The target is a DUF3240 domain-containing protein from Sterolibacteriaceae. Its binding site is a mostly helical surface with adjoining loops, mixing nonpolar, polar and charged side chains.

Target sequence: MRPDSDACLKLILPRALEEQVVEFLLHRPQLAGAFVACAVDGHGSSRFMVSAGEEVRGRTERVKIEILTREDMARELVQELRALLPDTNVSYWITAVLAAGSFS

Starting minibinder, 93 residues: NRREAEFFERAVRIMYRILARLLRRYRNGGDRNEDEIREIVEISEQQLRVMEARLRRMEREDGGEVSEILREAREYLEKIKSVLEELKRELQQ

Predicted structure:
């Protein structure tokens, strides 16, 4: 846990990209010290959350990755990932974090 | 700069290792979920175009300081192209 984390970077990406992104993040501990990943279903008519093929089938095979870090580091991660990944299949947003910590 | 070149080369190497492992698993009669593999190939080809464009830009801008790192990245990109062609051939059988 980074002591000064004030942001959460959230990524939505195809399951096909999960392993690459996770391994990439593990090589950037200064930027992405702690993160979690979970399978999610995307819904709605927005292409932000769902690909065209998934819209037809009504389901999505997506992974959400949440990265707790500083805002400037989250933005740097976005720039690095944008240089490596197809942007038509990856979505992100950054939220503010009021407090973060660990009980240990 | 050197840090960016090292990161890029590592990212390309990671992509290669993952795809090469997938090809070996598919050939050895492992899980043969063809729809999943087709999706991986499609997305990987999009990713390859992005990585190729970035590598070309880095090669043009390099004054020689990171030329060996970029050469290694180029080698892995070519290996990725070969693995993707092999995966596509396997899917046509």
């Amino acid at each position: 846990m980074r002591p000064d984390s004030d942001a959460c970077l959230k990524l939505i990406l195809p399951r096909a990209l999960e392993e690459q992104v996770v391994e990439f993040l593990l090589h950037r501990p200064q930027l992405a010290g702690a993160f979690v990943a979970c399978a999610v279903d995307g819904h709605g008519s927005s292409r932000f959350m769902v690909s065209a093929g998934e819209e037809v089938r009504g389901r999505t095979e997506r992974v959400k990755i949440e990265i707790l870090t500083r805002e400037d580091m989250a933005r740097e991660l976005v720039q690095e990932l944008r240089a490596l990944l197809p942007d038509t299949n990856v979505s992100y947003w950054i939220t503010a974090v009021l407090a973060a910590g660990s009980f240990s | 700069n050197r840090r960016e070149a090292e990161f890029f080369e590592r990212a390309v190497r990671i992509m290669y290792r993952i795809l090469a492992r997938l090809l070996r698993r598919y050939r050895n009669g492992g899980d043969r979920n063809e729809d999943e593999i087709r999706e991986i190939v499609e997305i990987s080809e999009q990713q390859l175009r992005v990585m190729e464009a970035r590598l070309r830009r880095m090669e043009r801008e390099d004054g020689g300081e990171v030329s060996e790192i970029l050469r290694e990245a180029r080698e892995y990109l070519e290996k990725i192209k070969s693995v993707l062609e092999e995966l596509k051939r396997e899917l046509q059988q």

All structures and binding outcomes here come from computation, and none is measured. Each step mutates the template, the best binder so far, and is compared with it.

What do I18V, E36L and I40F do? In binder helix 1, Ile18 lies against target Glu19 and Gln20. In helix 2, Ile40 touches target Ala16, while Glu36 has no lasting contact.

Result: The variant is a better predicted binder and becomes the template. Val18 and Phe40 keep the same partners, and Leu36 reaches target Arg15. That added packing may help, though no mutation is tested alone.

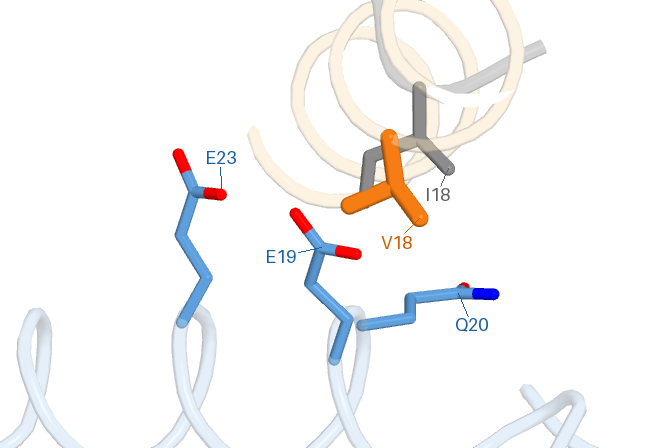
I18V beside target Glu19, Gln20 and Glu23, with the old side chain gray, the new one orange and target residues blue. These views use one predicted model apiece and draw its polar contacts as dashes; the text goes by what most predictions agree on, which may be fewer bonds.

How do F7T, A11E and Q47K fare? In helix 1, Phe7 touches target Phe24, Glu80 and Leu84, and Ala11 also meets Leu84. In helix 2, Gln47 touches target Pro86 and hydrogen-bonds to Gln20 and the Leu84 backbone.

Result: Predicted binding is far worse, and the binder cannot be placed reliably. Polar and charged groups probably suit the nonpolar patch around target Leu84 poorly.

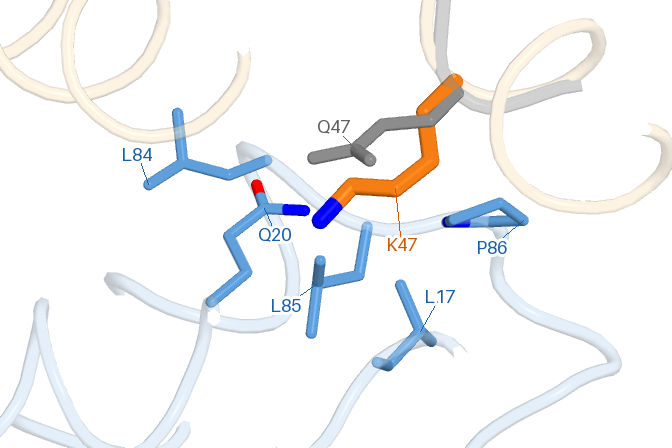
Q47K overlaid on the template's pose, near target Gln20, Leu84 and Pro86.

What about E42V and R54F in helix 2? Glu42 has no regular partner, and Arg54 only grazes target Ala83 and Leu84.

Result: This is a far poorer predicted binder, with no dependable placement. The sparse original contacts do not explain the drop.

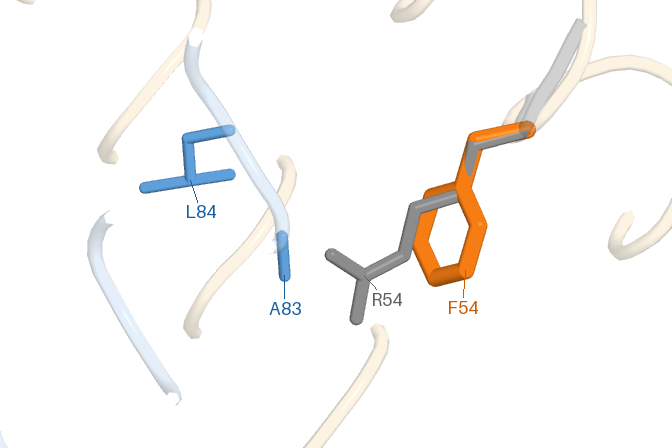
R54F overlaid on the template's pose, near target Ala83 and Leu84.

What follows from R21G, R25F and Q47M? In helix 1, Arg21 forms salt bridges with target Glu19 and Glu23, and Arg25 with Glu19. Gln47 hydrogen-bonds to target Gln20 and Leu84.

Result: The design is predicted to bind far worse. The binder shifts, Gly21 and Phe25 hold no contacts, and Met47 rests on target Leu85, Pro86 and Thr88. Lost polar bonds are a likely cause, and glycine may also loosen the helix.

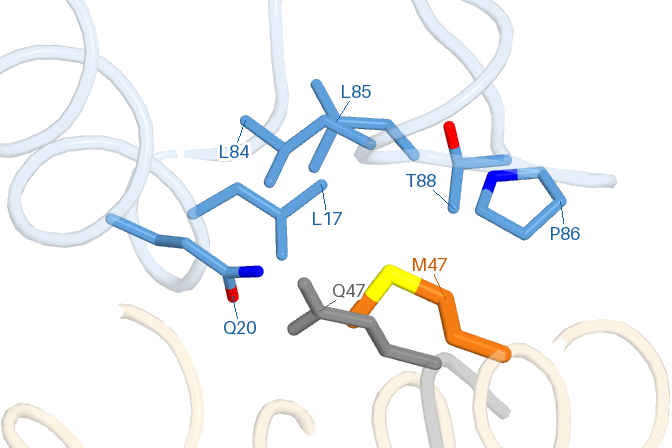
Q47M among target Gln20, Leu84, Leu85, Pro86 and Thr88.

How do R21M, R25M and D35F compare? The two arginines pair with the target's Glu19 and Glu23 patch, while Asp35 in helix 2 just brushes target Arg59.

Result: A far poorer predicted binder emerges, its position uncertain. Methionine favors helices but cannot form salt bridges, so the missing charge may be responsible, although Phe35 could contribute.

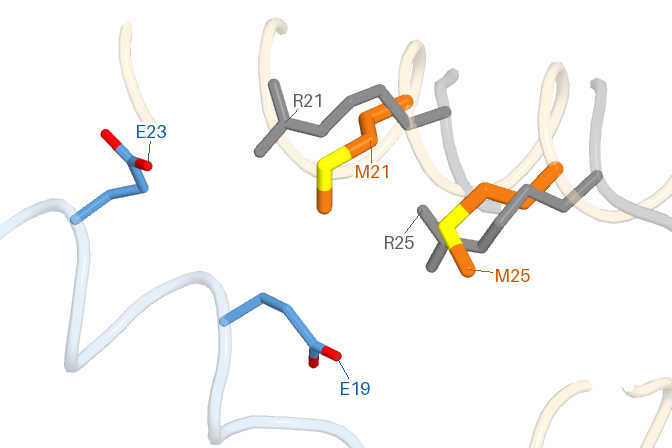
R21M and R25M beside target Glu19 and Glu23.

What happens with F7P, V18I and F40Y? Phe7 contacts target Phe24, Glu80 and Leu84, Val18 meets target Glu19 and Gln20, and Phe40 touches target Ala16.

Result: The variant is predicted to bind worse. In a shifted pose, Ile18 adds target Glu23, and Tyr40 adds target Leu17 and a hydrogen bond to Gln20. Pro7 loses contact and may distort helix 1, plausibly outweighing those gains.

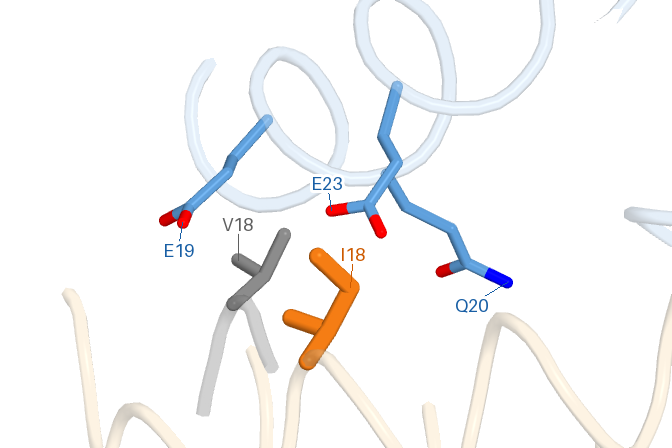
V18I beside target Glu19, Gln20 and Glu23.

Where do F7I, V18L and R21K lead? Phe7 sits against target Phe24, Glu80 and Leu84, Val18 against target Glu19 and Gln20, and Arg21 bridges target Glu19 and Glu23.

Result: Predicted binding is about the same, so the template stays. The binder shifts and Ile7 touches only target Glu80, but Leu18 and Lys21 retain their positions' partners. Lysine apparently can supply the charge at 21.

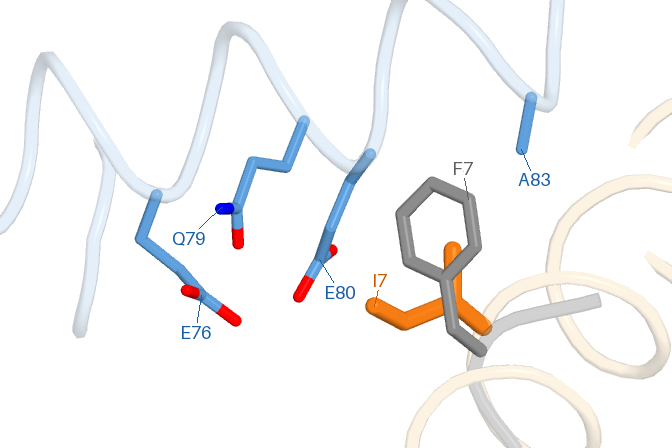
F7I near target Glu76, Gln79, Glu80 and Ala83, with the template overlaid on the new pose.

What do L36E and E39Y do in helix 2? Leu36 lies against target Arg15, and Glu39 hydrogen-bonds to target Thr60.

Result: The pair gives a far poorer predicted binder with no reliable pose. Glutamate might seem a good partner for target Arg15, but losing leucine's packing, or adding a bulky ring at 39, may cost more.

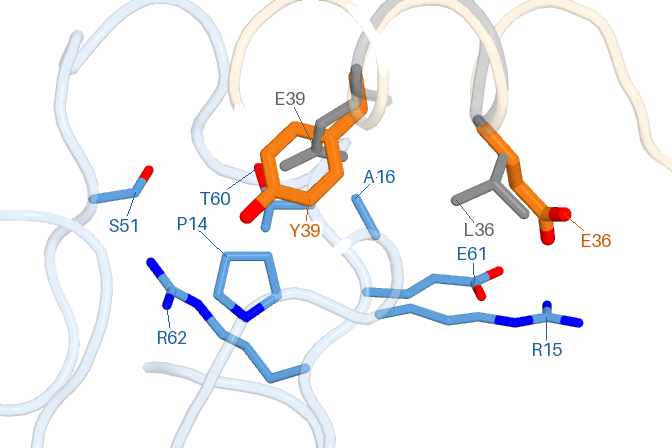
L36E and E39Y overlaid on the template's pose, near target Arg15, Ala16 and Thr60.

How about F7Y and L36V? Phe7 touches target Phe24, Glu80 and Leu84, and Leu36 meets target Arg15.

Result: This design is predicted to bind worse. Tyr7 hydrogen-bonds to target Arg28 and keeps Glu80 but leaves Phe24 and Leu84, while Val36 trades target Arg15 for Ala16. The new bond may not repay the lost packing.

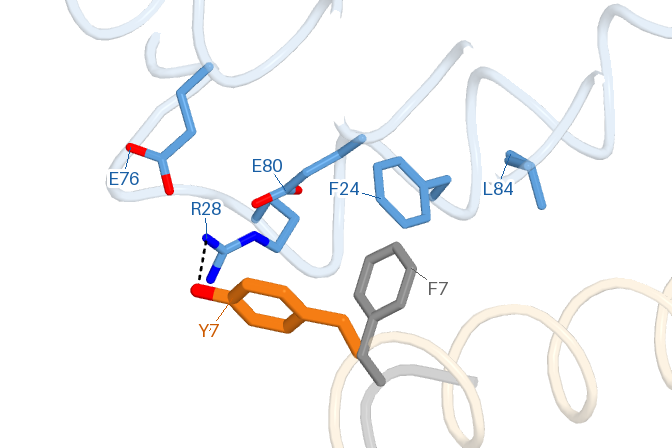
F7Y among target Phe24, Arg28, Glu80 and Leu84.

What comes of M15E and Q46Y? Met15 in helix 1 touches target Gln20. Gln46 in helix 2 rests on target Pro86 and hydrogen-bonds to Asn89.

Result: Binding is predicted to be far worse, with no trustworthy arrangement of the complex. Another negative charge near the target's acidic helix, or a large ring against its loop, could be the cause.

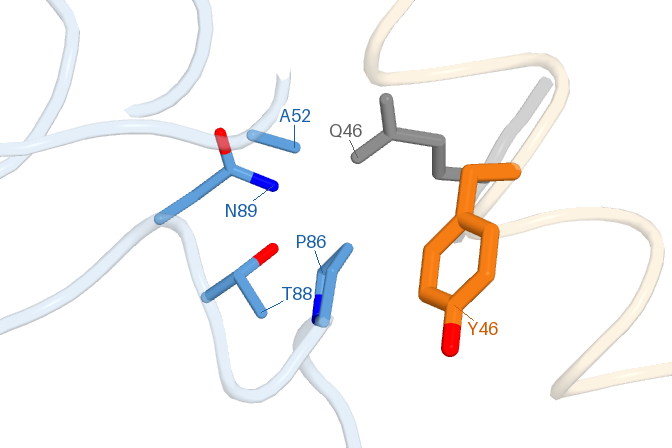
Q46Y overlaid on the template's pose, near target Pro86, Thr88 and Asn89.

How do F7L and R10L fare in helix 1? Phe7 contacts target Phe24, Glu80 and Leu84, and Arg10 lies against target His27.

Result: The variant is predicted to bind better and is the new template. Leu7 meets target Arg28, Leu10 covers target Phe24 and His27, and binder Ala11 also reaches that phenylalanine. Nonpolar packing around these rings plausibly helps.

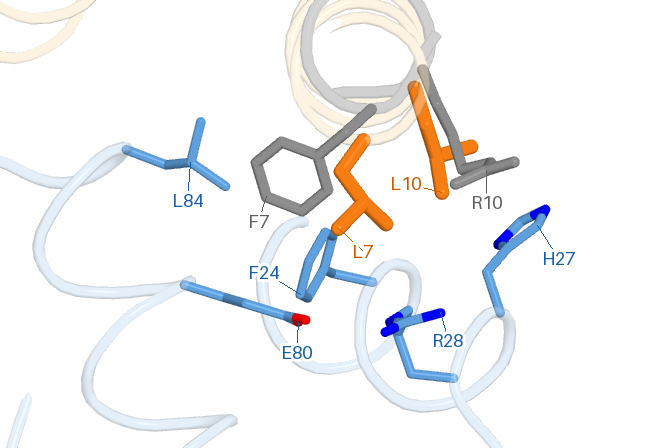
F7L and R10L near target Phe24, His27, Arg28 and Leu84.

What do R25Q and E42M do? Arg25 forms a salt bridge with target Glu19, while Glu42 has no lasting contact.

Result: Predicted binding is essentially unchanged, and the template is kept. Neither new residue engages the target, suggesting that this salt bridge is dispensable while binder Arg21 remains.

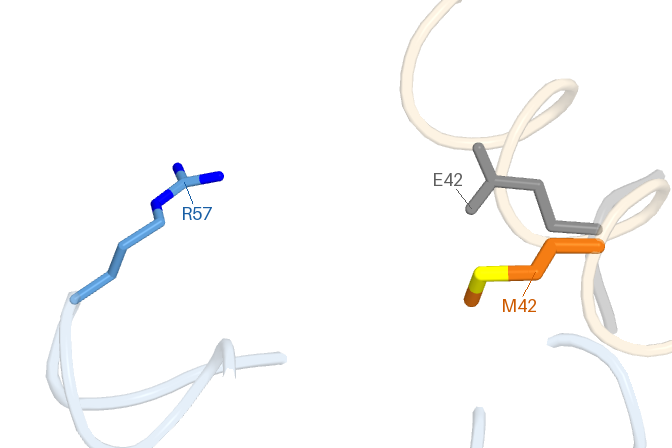
E42M near target Arg57.

What happens with R25E and I43L? Arg25 pairs with target Glu19, and Ile43 in helix 2 sits among target Pro14, Ala16 and Leu17.

Result: This is a poorer predicted binder. Glu25 finds no partner, and Leu43 keeps only target Pro14 and Leu17. Repulsion between Glu25 and target Glu19 is plausible, but this step cannot separate the mutations.

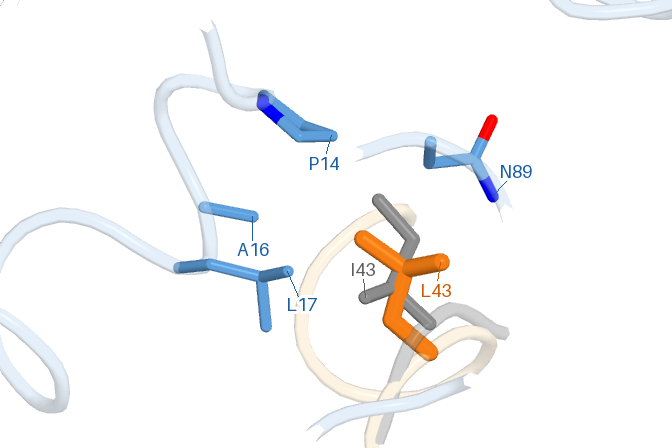
I43L near target Pro14, Ala16, Leu17 and Asn89.

How do E39L and E42Y compare? Glu39 now rests against target Thr60, while Glu42 remains unpaired with the target.

Result: The design is predicted to bind worse. Neither replacement holds a contact, and binder Gln46 loses its hydrogen bond to target Asn89. The mutations may simply expose nonpolar surface while giving up interactions.

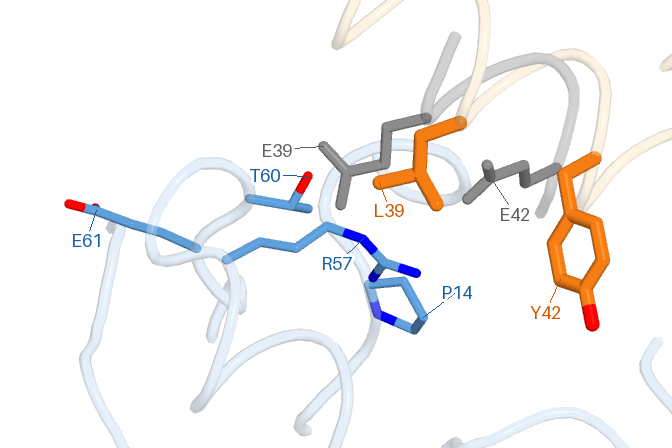
E39L and E42Y near target Pro14, Arg57, Thr60 and Glu61.

What if A11V accompanies I43L? Ala11 touches target Phe24 and Leu84, and Ile43 contacts target Pro14, Ala16 and Leu17.

Result: Together they make a better predicted binder, and both enter the template. Val11 meets target Ala83 and Leu84, Leu43 touches target Leu17, and binder Leu7 moves onto target Phe24. Since I43L also appears in a poorer variant, valine filling more of the nonpolar patch is the likelier explanation.

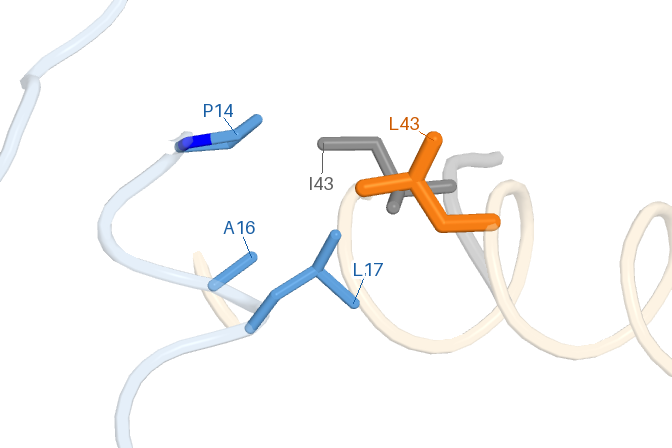
I43L beside target Pro14, Ala16 and Leu17.

What follows from F40K and R54Q? Phe40 now lies across target Ala16, Leu17 and Gln20, while Arg54 skims target Ala83.

Result: The variant is predicted to bind better and becomes the template. Lys40 touches target Ala16 and hydrogen-bonds to Gln20, Gln54 has no lasting contact, and binder Gln47 moves its hydrogen bonding to target Thr88. Lysine's flexible stem and charged tip may suit this spot, though Tyr40 also bonds to Gln20 in a poorer variant, and R54Q may contribute.

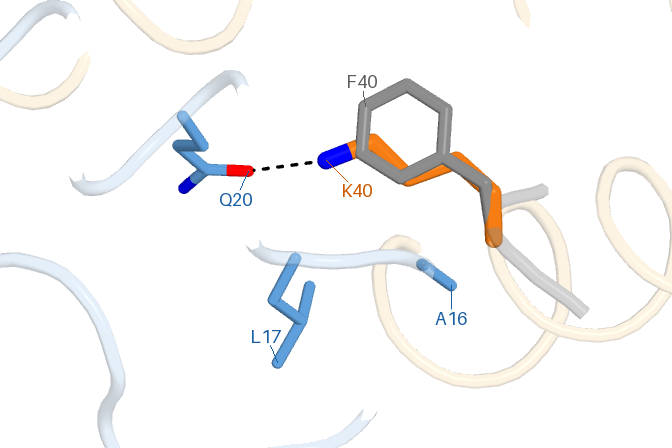
F40K beside target Ala16, Leu17 and Gln20.

This design is the best overall, a far better predicted binder than the start, with a confidently modelled interface. It carries F7L, R10L, A11V, I18V, E36L, I40K, I43L and R54Q.

Final sequence: NRREAELFELVVRIMYRVLARLLRRYRNGGDRNEDLIREKVELSEQQLRVMEAQLRRMEREDGGEVSEILREAREYLEKIKSVLEELKRELQQ

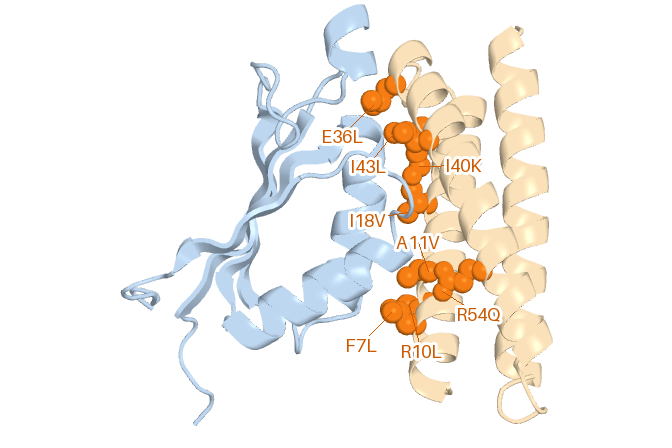
The final complex, with the target pale blue, the binder pale orange and side chains that differ from the start as orange spheres.

On binder helix 1, the predictions favor aliphatic side chains at 7, 10, 11 and 14, covering target Phe24, His27, Ala83 and Leu84. Further along, they favor nonpolar residues at 15 and 18 against target Gln20, and a positive charge at 21 facing target Glu19 and Glu23. Position 25 appears to tolerate glutamine.

On helix 2, they favor leucine at 36 and an aliphatic residue at 43 against target Pro14 through Leu17. Binder Lys40 and Gln47 combine packing with hydrogen bonds, and Glu39 is best retained.

The warnings come from combined mutations, so each is tentative. The predictions disfavor proline or hydroxyl-bearing residues at 7, glutamate at 11, 15, 25 or 36, loss of the charge at 21, replacement of Gln47, and aromatic rings at 35, 39, 42, 46 or 54.